The starting design was a nanobody (VHH) of 124 residues, modelled against a bacterial protein of the sulfotransferase family. None of the binders described here was made or assayed, and both the structures and the effects on binding are computed predictions.

Target sequence: MRVFVLNTGRCGSVTFANACGELTDFAVGHESRAHLAGDDRLDFPERHIEVDNRLSWFLGELDERYGDEPLYVHLRRDPEQVARSFARRWDSGDPAGVITAFAGALVKRRTPWPQEQRLEVCRYYVRTVTANIETFLADKPRQMTVWLDEADEWFPLFWERLGGKGDFDAALKHFEVRHNAS

Starting nanobody: QVQLVETGGGLVQPGGSLRLSCTASGFIFSYFAMNWVRQAPGKGLEWLSGIIGDSGRASYADSVKGRFTISRDNAKNTLYLQMNSLQPDDTAVYFCARQYVNTPSSDLSELAYWGQGTQVTVSS

Predicted structure:
Amino acid sequence: MRVFVLNTGRCGSVTFANACGELTDFAVGHESRAHLAGDDRLDFPERHIEVDNRLSWFLGELDERYGDEPLYVHLRRDPEQVARSFARRWDSGDPAGVITAFAGALVKRRTPWPQEQRLEVCRYYVRTVTANIETFLADKPRQMTVWLDEADEWFPLFWERLGGKGDFDAALKHFEVRHNAS
Amino acid sequence: QVQLVETGGGLVQPGGSLRLSCTASGFIFSYFAMNWVRQAPGKGLEWLSGIIGDSGRASYADSVKGRFTISRDNAKNTLYLQMNSLQPDDTAVYFCARQYVNTPSSDLSELAYWGQGTQVTVSS
């Protein structure tokens, strides 16, 4: 079984990945192949959980390679909180970050965005990527949409669906720690 | 049930060599990145080296690059650290640690399970 955790970024990817690291019988990657291009970029092994928001840019090829076989997880957080998290990190973010690529290259902006417009660009990013993920998942028989702040409700079902082995209580406890947001 | 046990520490002269071993149990060893970390007397933790689940990809802190070699034997569930050209400032407790994820990281917060450590003393 392959598991792909799709999200916009700023949705608790580190928290989700570390929680999954309490499983003793699944390999977990967090952006583990994000530096690769070509055939190797999406070449994930069996019994692997990949948490990588950049996969939302490769949904067509992901479908071609794996189709209906994987469990797809749409990891969500309140979209306004996500947009504000991206806006707060606008100047301090990684030059290779997804908001940098979206705001400068994909929107094809030749001049810097005025500071007062940054939040609306981030809202547009979140809406666009969410719509792409939802459209991709529309026909997938093996999927879960999960909200970061409701882990007590969905995480037990996720764990059971994997037939997971490991310390479940330790895994669930990860969602009680501060995730990567300010 | 996750257990990591370091062995191979001891006293060695400056310029000498030592090989540390870490035996793992309670998880599928090849699914997890493994790391070596040390703590010198009165100092904080220092990440030294990591190796992903396959035997081909390793990374090193600048302080040990060229002197230390990380390796793993997935058939024996064992992680190794070969330490050469040891100096007195390499004196520390050395820990084996399993990462949460199978992705390279020098961030100590990504280390899920730790061994009890093994003492290495380099004495002139």

Residues are numbered sequentially along each chain, not by an antibody scheme. The nanobody met the target through CDR1 and CDR3. In CDR1, Phe27 and Phe32 rested against Thr24 in a target loop, while Ile28 formed a backbone-to-backbone hydrogen bond with that threonine and touched target Asp25. The binder's Tyr31 lay across target Asp25, Phe26 and Ala27.

In CDR3, Arg98 hydrogen-bonded to the backbone of target Gly21, and Tyr113 leaned on and hydrogen-bonded to target Glu22. Tyr100 lay against target Asn18 and His174, and Val101 against target Ala17 and Val28. Asn102 paired its backbone with that of Val28 in a target strand, and Thr103 reached target Ser32 and the backbone of His30. Each candidate below added one mutation to the best design so far, called the reference.

## Position 32 in CDR1

The complex between the target and the binder bearing phenylalanine 32 to leucine was predicted to be far looser than with the reference, here the starting design. The phenylalanine ring had rested on target Thr24. With leucine, the nanobody could not be placed on the target with confidence, so there were no new contacts to compare. Leucine is also hydrophobic but is smaller and has no flat face, which suggests that the size or shape of the ring mattered. Phe32 was kept.

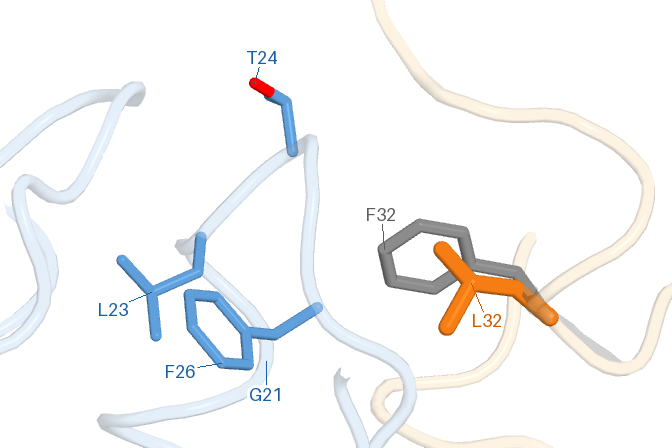
Phenylalanine 32 to leucine is laid onto the earlier design's pose, with the old side chain in gray, the new one in orange, and target Gly21, Leu23, Thr24 and Phe26 in blue. Here and below, any dashes link polar atoms that lie close in one sampled model; some don't hold up in repeat predictions, and the text doesn't count them.

## Position 52 in CDR2

With isoleucine 52 to glutamate, predicted affinity improved over the reference. Neither side chain had a lasting contact with the target. Elsewhere, binder Phe32 gained contact with target Gly21 and binder Asn102 settled against target Val28, while binder Thr103 lost its hold on target His30 and Ser32. Exchanging a hydrophobic side chain for a charged one may have influenced the neighboring loops, but the contacts do not clearly explain the gain. Glu52 was carried forward in the new reference.

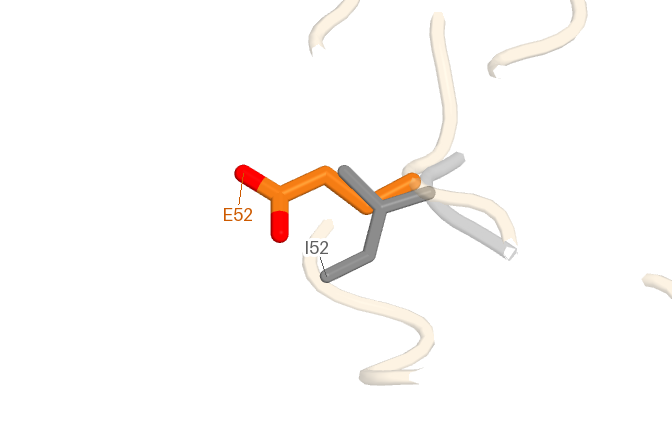
Isoleucine 52 to glutamate is shown with no target residue near enough to be drawn.

## Position 98 in CDR3

For the binder carrying arginine 98 to histidine, the modelled association with the target was strongly disfavored relative to the reference. Arginine had hydrogen-bonded to the backbone of Gly21 in a target helix, whereas histidine only grazed that residue, probably because it is too short to make the same bond.

Binder Tyr100 picked up contact with target Glu22 and a hydrogen bond to target His174. However, binder Asn102 lost its packing against target Val28, and a hydrogen bond that the reference made between binder Glu110 and target Asn18 disappeared. Arg98 stayed.

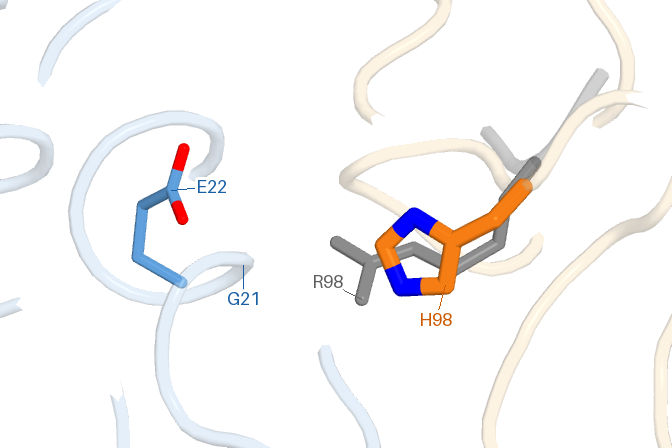
Arginine 98 to histidine is shown beside target Gly21 and Glu22.

## Position 102 in CDR3

The prediction was that, should asparagine 102 be changed to leucine, recognition of the target would deteriorate sharply. Like asparagine, leucine lay against target Val28 and paired with its backbone, and it also touched target Ala27. These contacts do not account for the loss. One possibility is that a compact polar side chain fits beside this strand more comfortably than a branched hydrophobic one. The reference kept Asn102.

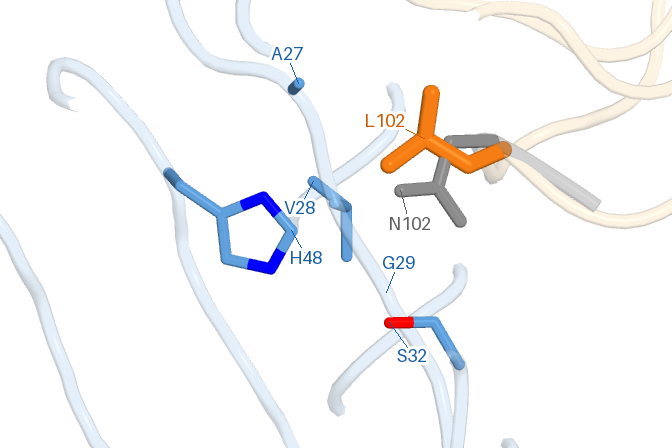
Asparagine 102 to leucine is shown among target Ala27, Val28, Gly29, Ser32 and His48.

## Phenylalanine at position 31

As for tyrosine 31 to phenylalanine, the binder ended up with better predicted binding than the reference. This CDR1 ring covered target Asp25, Phe26 and Ala27 both before and after the mutation, which removed only the hydroxyl group. That hydroxyl had shown no hydrogen bond to the target. A polar group that is partly buried without a partner carries a cost, so its removal may have helped, although the unchanged contacts cannot confirm this. Phe31 joined Glu52 in the reference.

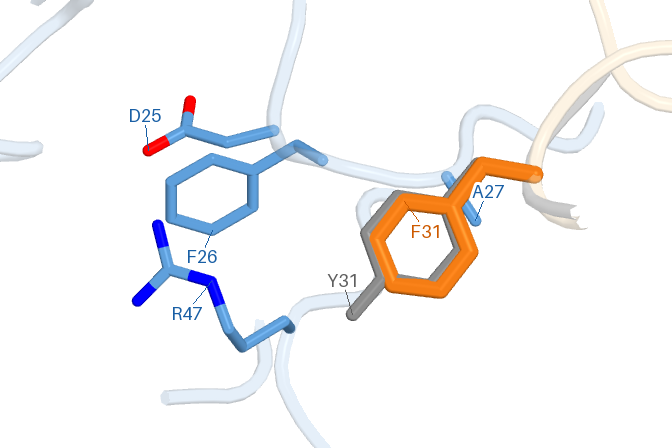
Tyrosine 31 to phenylalanine is shown against target Asp25, Phe26, Ala27 and Arg47.

## Position 100 in CDR3

The complex formed with the binder bearing tyrosine 100 to isoleucine was computed to be much looser than with the reference. Tyrosine had spanned target Asn18 and Gly21 on one helix and His174 on another. Isoleucine stayed with Asn18 and Gly21 but no longer reached His174. Binder Val101 also lost contact with target Ala17, and binder Glu110 lost its hydrogen bond to target Asn18. The long aromatic side chain seems to have bridged the helices in a way that a short, branched one could not. Tyr100 was retained.

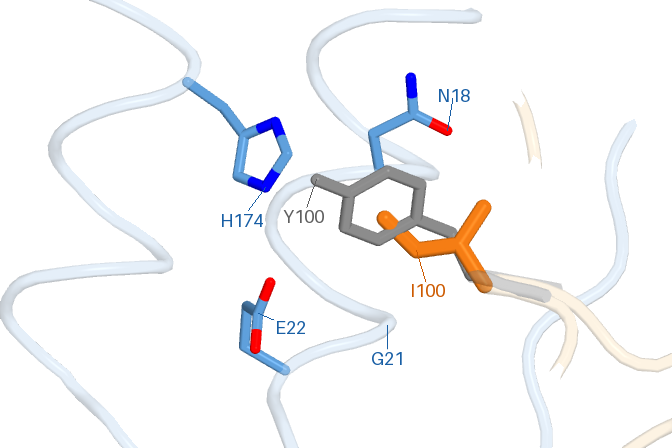
Tyrosine 100 to isoleucine is shown with target Asn18, Gly21, Glu22 and His174.

## Tryptophan at position 110

With glutamate 110 to tryptophan, predicted affinity diminished versus the reference. This CDR3 glutamate had hydrogen-bonded to target Asn18. Tryptophan spread over target Val14, Asn18 and His30 but made no such bond. The wider contact apparently did not make up for losing a specific polar interaction, and the mutation was not carried forward.

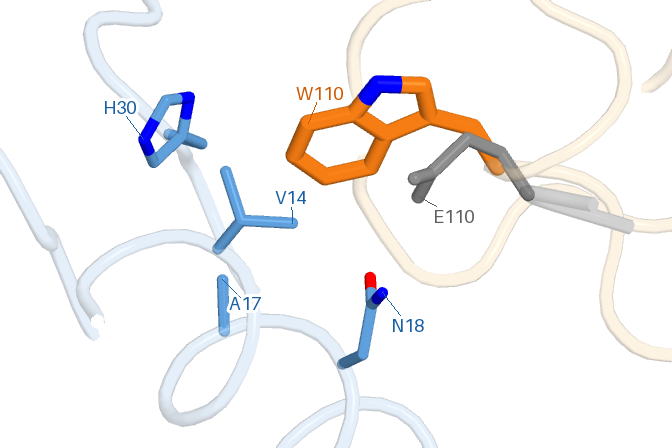
Glutamate 110 to tryptophan is shown near target Val14, Ala17, Asn18 and His30.

## Glycine at position 31

For the binder carrying phenylalanine 31 to glycine, association with the target was predicted to be heavily disfavored relative to the reference. Where the ring had covered target Asp25, Phe26 and Ala27, glycine made only faint contact with target Ala27 and Val28.

The rest of CDR1 changed partners as well. Binder Ile28 and Phe32 gained contact with target Phe26, and Phe32 also met target Ala27, but Phe27, Ile28 and Phe32 all let go of target Thr24. Removing the ring while making the backbone more flexible probably allowed the loop to slip. Phe31 remained.

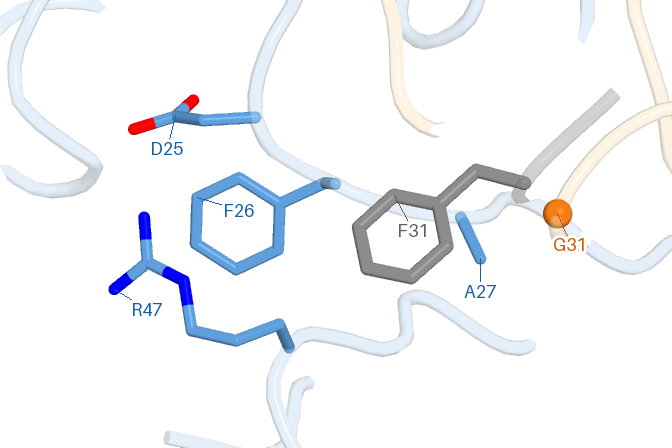
Phenylalanine 31 to glycine is shown beside target Asp25, Phe26, Ala27 and Arg47.

## Position 27 in CDR1

Were phenylalanine 27 changed to threonine, recognition of the target was expected to deteriorate greatly. Phenylalanine had leaned on target Thr24, while threonine found no consistent partner. Thr24 also lost its backbone hydrogen bond with binder Ile28 and its contact with binder Phe32, and the bond from binder Glu110 to target Asn18 was gone.

New contacts from binder Arg57 to target His35 and from binder Thr103 to target Ser32 evidently did not compensate. The Phe27 ring may therefore help to hold CDR1 in shape around Thr24, and it stayed in the reference.

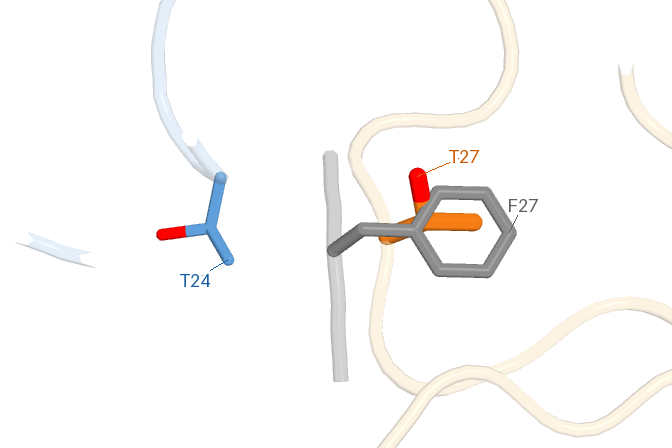
Phenylalanine 27 to threonine is shown next to target Thr24.

## Glutamine at position 110

As for glutamate 110 to glutamine, the binder ended up binding better than the reference in the prediction. Both side chains hydrogen-bonded to target Asn18. Glutamine has about the same reach as glutamate, but it is neutral and can donate as well as accept hydrogen bonds. It may thus pair more readily with the asparagine amide, or cost less to remove from water, though the contacts alone do not distinguish the two residues. Gln110 was carried forward with Phe31 and Glu52.

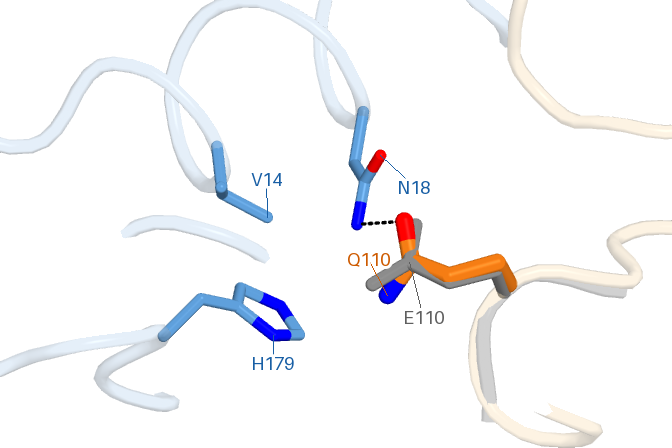
Glutamate 110 to glutamine is shown with target Val14, Asn18 and His179.

## Position 28 in CDR1

The complex between the target and the binder bearing isoleucine 28 to glutamine was predicted to be about as tight as with the reference. Glutamine kept both the backbone hydrogen bond with target Thr24 and the contact with target Asp25. A bond between main chains does not call for a particular side chain, which may be why such a different residue was tolerated. With no clear advantage to the candidate, Ile28 stayed.

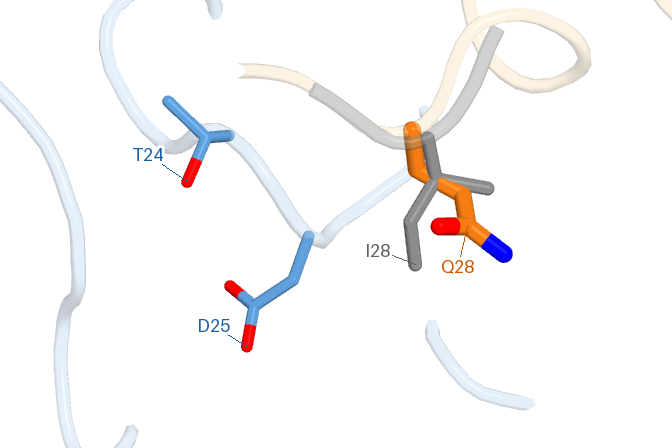
Isoleucine 28 to glutamine is shown beside target Thr24 and Asp25.

## Histidine at position 31

With phenylalanine 31 to histidine, computed affinity fell far below that of the reference. In that reference, the phenyl ring touched target Arg47 as well as Asp25, Phe26 and Ala27. The histidine candidate gave no reliable bound arrangement, so its contacts could not be read. Its ring is smaller and more polar, and was presumably a poor substitute for a nonpolar face on this patch. The reference was unchanged.

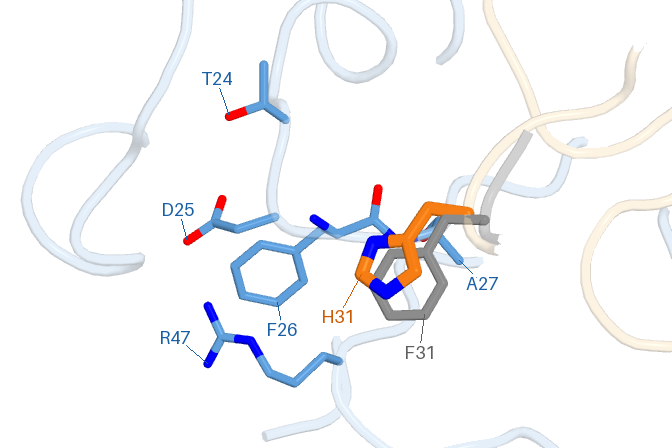
Phenylalanine 31 to histidine is shown with target Thr24, Asp25, Phe26, Ala27 and Arg47.

## Aspartate at position 31

For the binder carrying phenylalanine 31 to aspartate, the predicted association was strongly disfavored relative to the reference. The ring that had lain over target Asp25, Phe26, Ala27 and Arg47 was gone, and where this candidate would sit on the target was uncertain. Aspartate offers little surface for packing and would bring a negative charge close to target Asp25, drawbacks that could outweigh any attraction to Arg47. The mutation was not kept.

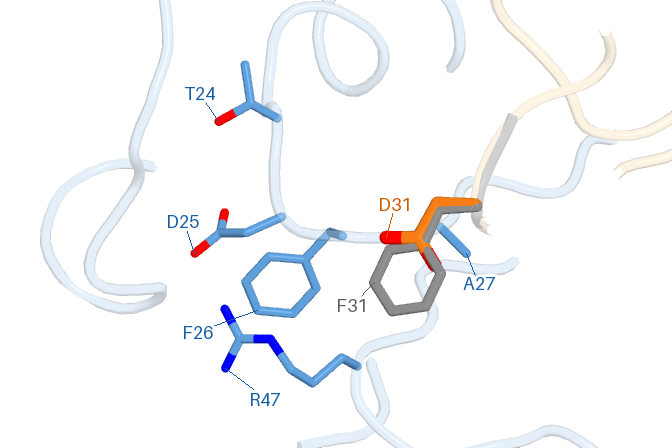
Phenylalanine 31 to aspartate is laid onto the earlier design's pose, beside target Thr24, Asp25, Phe26, Ala27 and Arg47.

## Tryptophan at position 31

Should phenylalanine 31 be changed to tryptophan, the modelling indicated, recognition of the target would deteriorate severely. Tryptophan still covered target Asp25, Phe26 and Ala27, but not Arg47. Binder Phe27 came away from target Thr24, and binder Ile28 lost both its backbone bond to Thr24 and its contact with Asp25. Meanwhile, binder Arg57 and Thr103 gained contact with target His35 and Ser32, respectively. The larger ring seems to have fitted only by displacing the neighboring part of CDR1. Phe31 was retained.

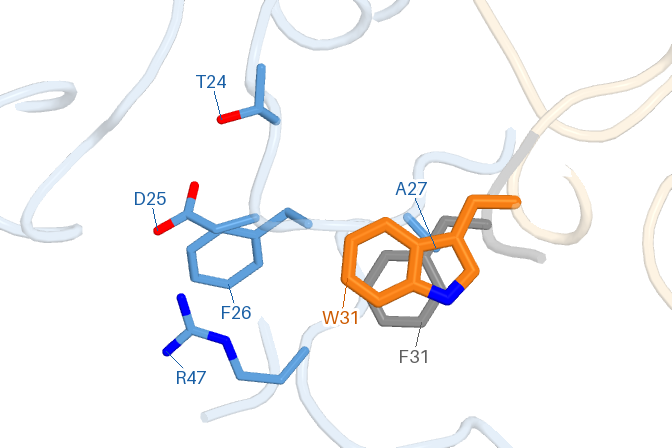
Phenylalanine 31 to tryptophan is shown against target Thr24, Asp25, Phe26, Ala27 and Arg47.

## Arginine at position 110

As for glutamine 110 to arginine, the binder ended up with far worse predicted binding than the reference. Glutamine's hydrogen bond to target Asn18 gave way to contact with target Val14. The longer, positively charged side chain probably could not place its polar end against the asparagine. As with tryptophan at this position, the poorer outcome coincided with losing that bond. Gln110 stayed.

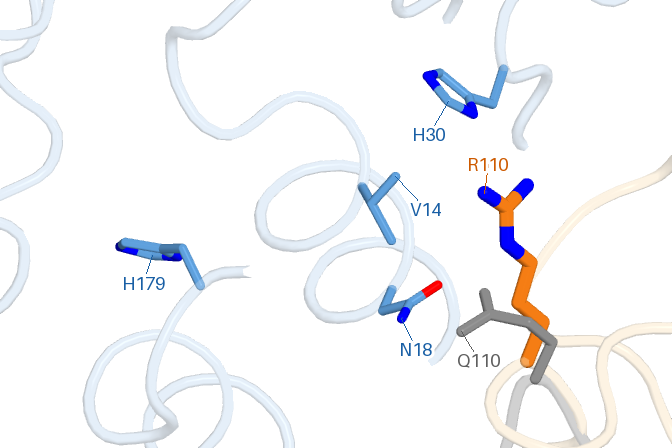
Glutamine 110 to arginine is shown near target Val14, Asn18, His30 and His179.

## The best design of the series

The best candidate combined tyrosine 31 to phenylalanine, isoleucine 52 to glutamate and glutamate 110 to glutamine. It was predicted to bind far better than the starting design, and its interface was modelled with confidence.

Final nanobody: QVQLVETGGGLVQPGGSLRLSCTASGFIFSFFAMNWVRQAPGKGLEWLSGIEGDSGRASYADSVKGRFTISRDNAKNTLYLQMNSLQPDDTAVYFCARQYVNTPSSDLSQLAYWGQGTQVTVSS

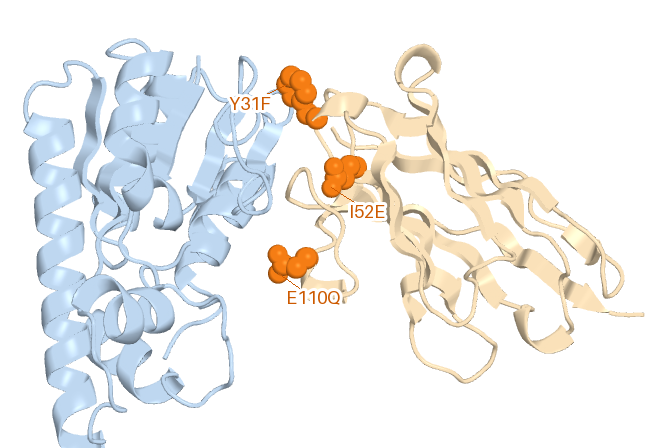
The whole final complex is shown with the target in pale blue, the binder in pale orange, and the side chains that differ from the start as orange spheres.

## What the predictions favor for this target

In CDR1, the predictions favor phenylalanine at binder positions 27, 31 and 32, set against the target stretch from Thr24 to Ala27. Position 31 appears to need a nonpolar ring of just that size: tyrosine was less good, and glycine, histidine, aspartate and tryptophan were far poorer. Position 28 accepted either isoleucine or glutamine, with its backbone bond to target Thr24 intact.

In CDR3, they favor the reach of Arg98 to the backbone of target Gly21, the ring of Tyr100 between target Asn18 and His174, and polar Asn102 over leucine beside target Val28. Position 110 did best with a side chain that hydrogen-bonded to target Asn18, with neutral glutamine ahead of glutamate. In CDR2, glutamate was preferred to isoleucine at position 52 despite having no steady contact with the target. Binder Val101 and Tyr113, along with a hydrogen bond from binder Arg57 to target His35, also belonged to the final interface, but these positions were never varied.

The predictions argue against replacing the interface rings with smaller side chains, enlarging the ring at position 31, or trading a hydrogen bond for bulk. Extra contacts often accompanied weaker predicted binding, whereas the mutations favored within the interface preserved the shape of a side chain and adjusted only its polarity or charge.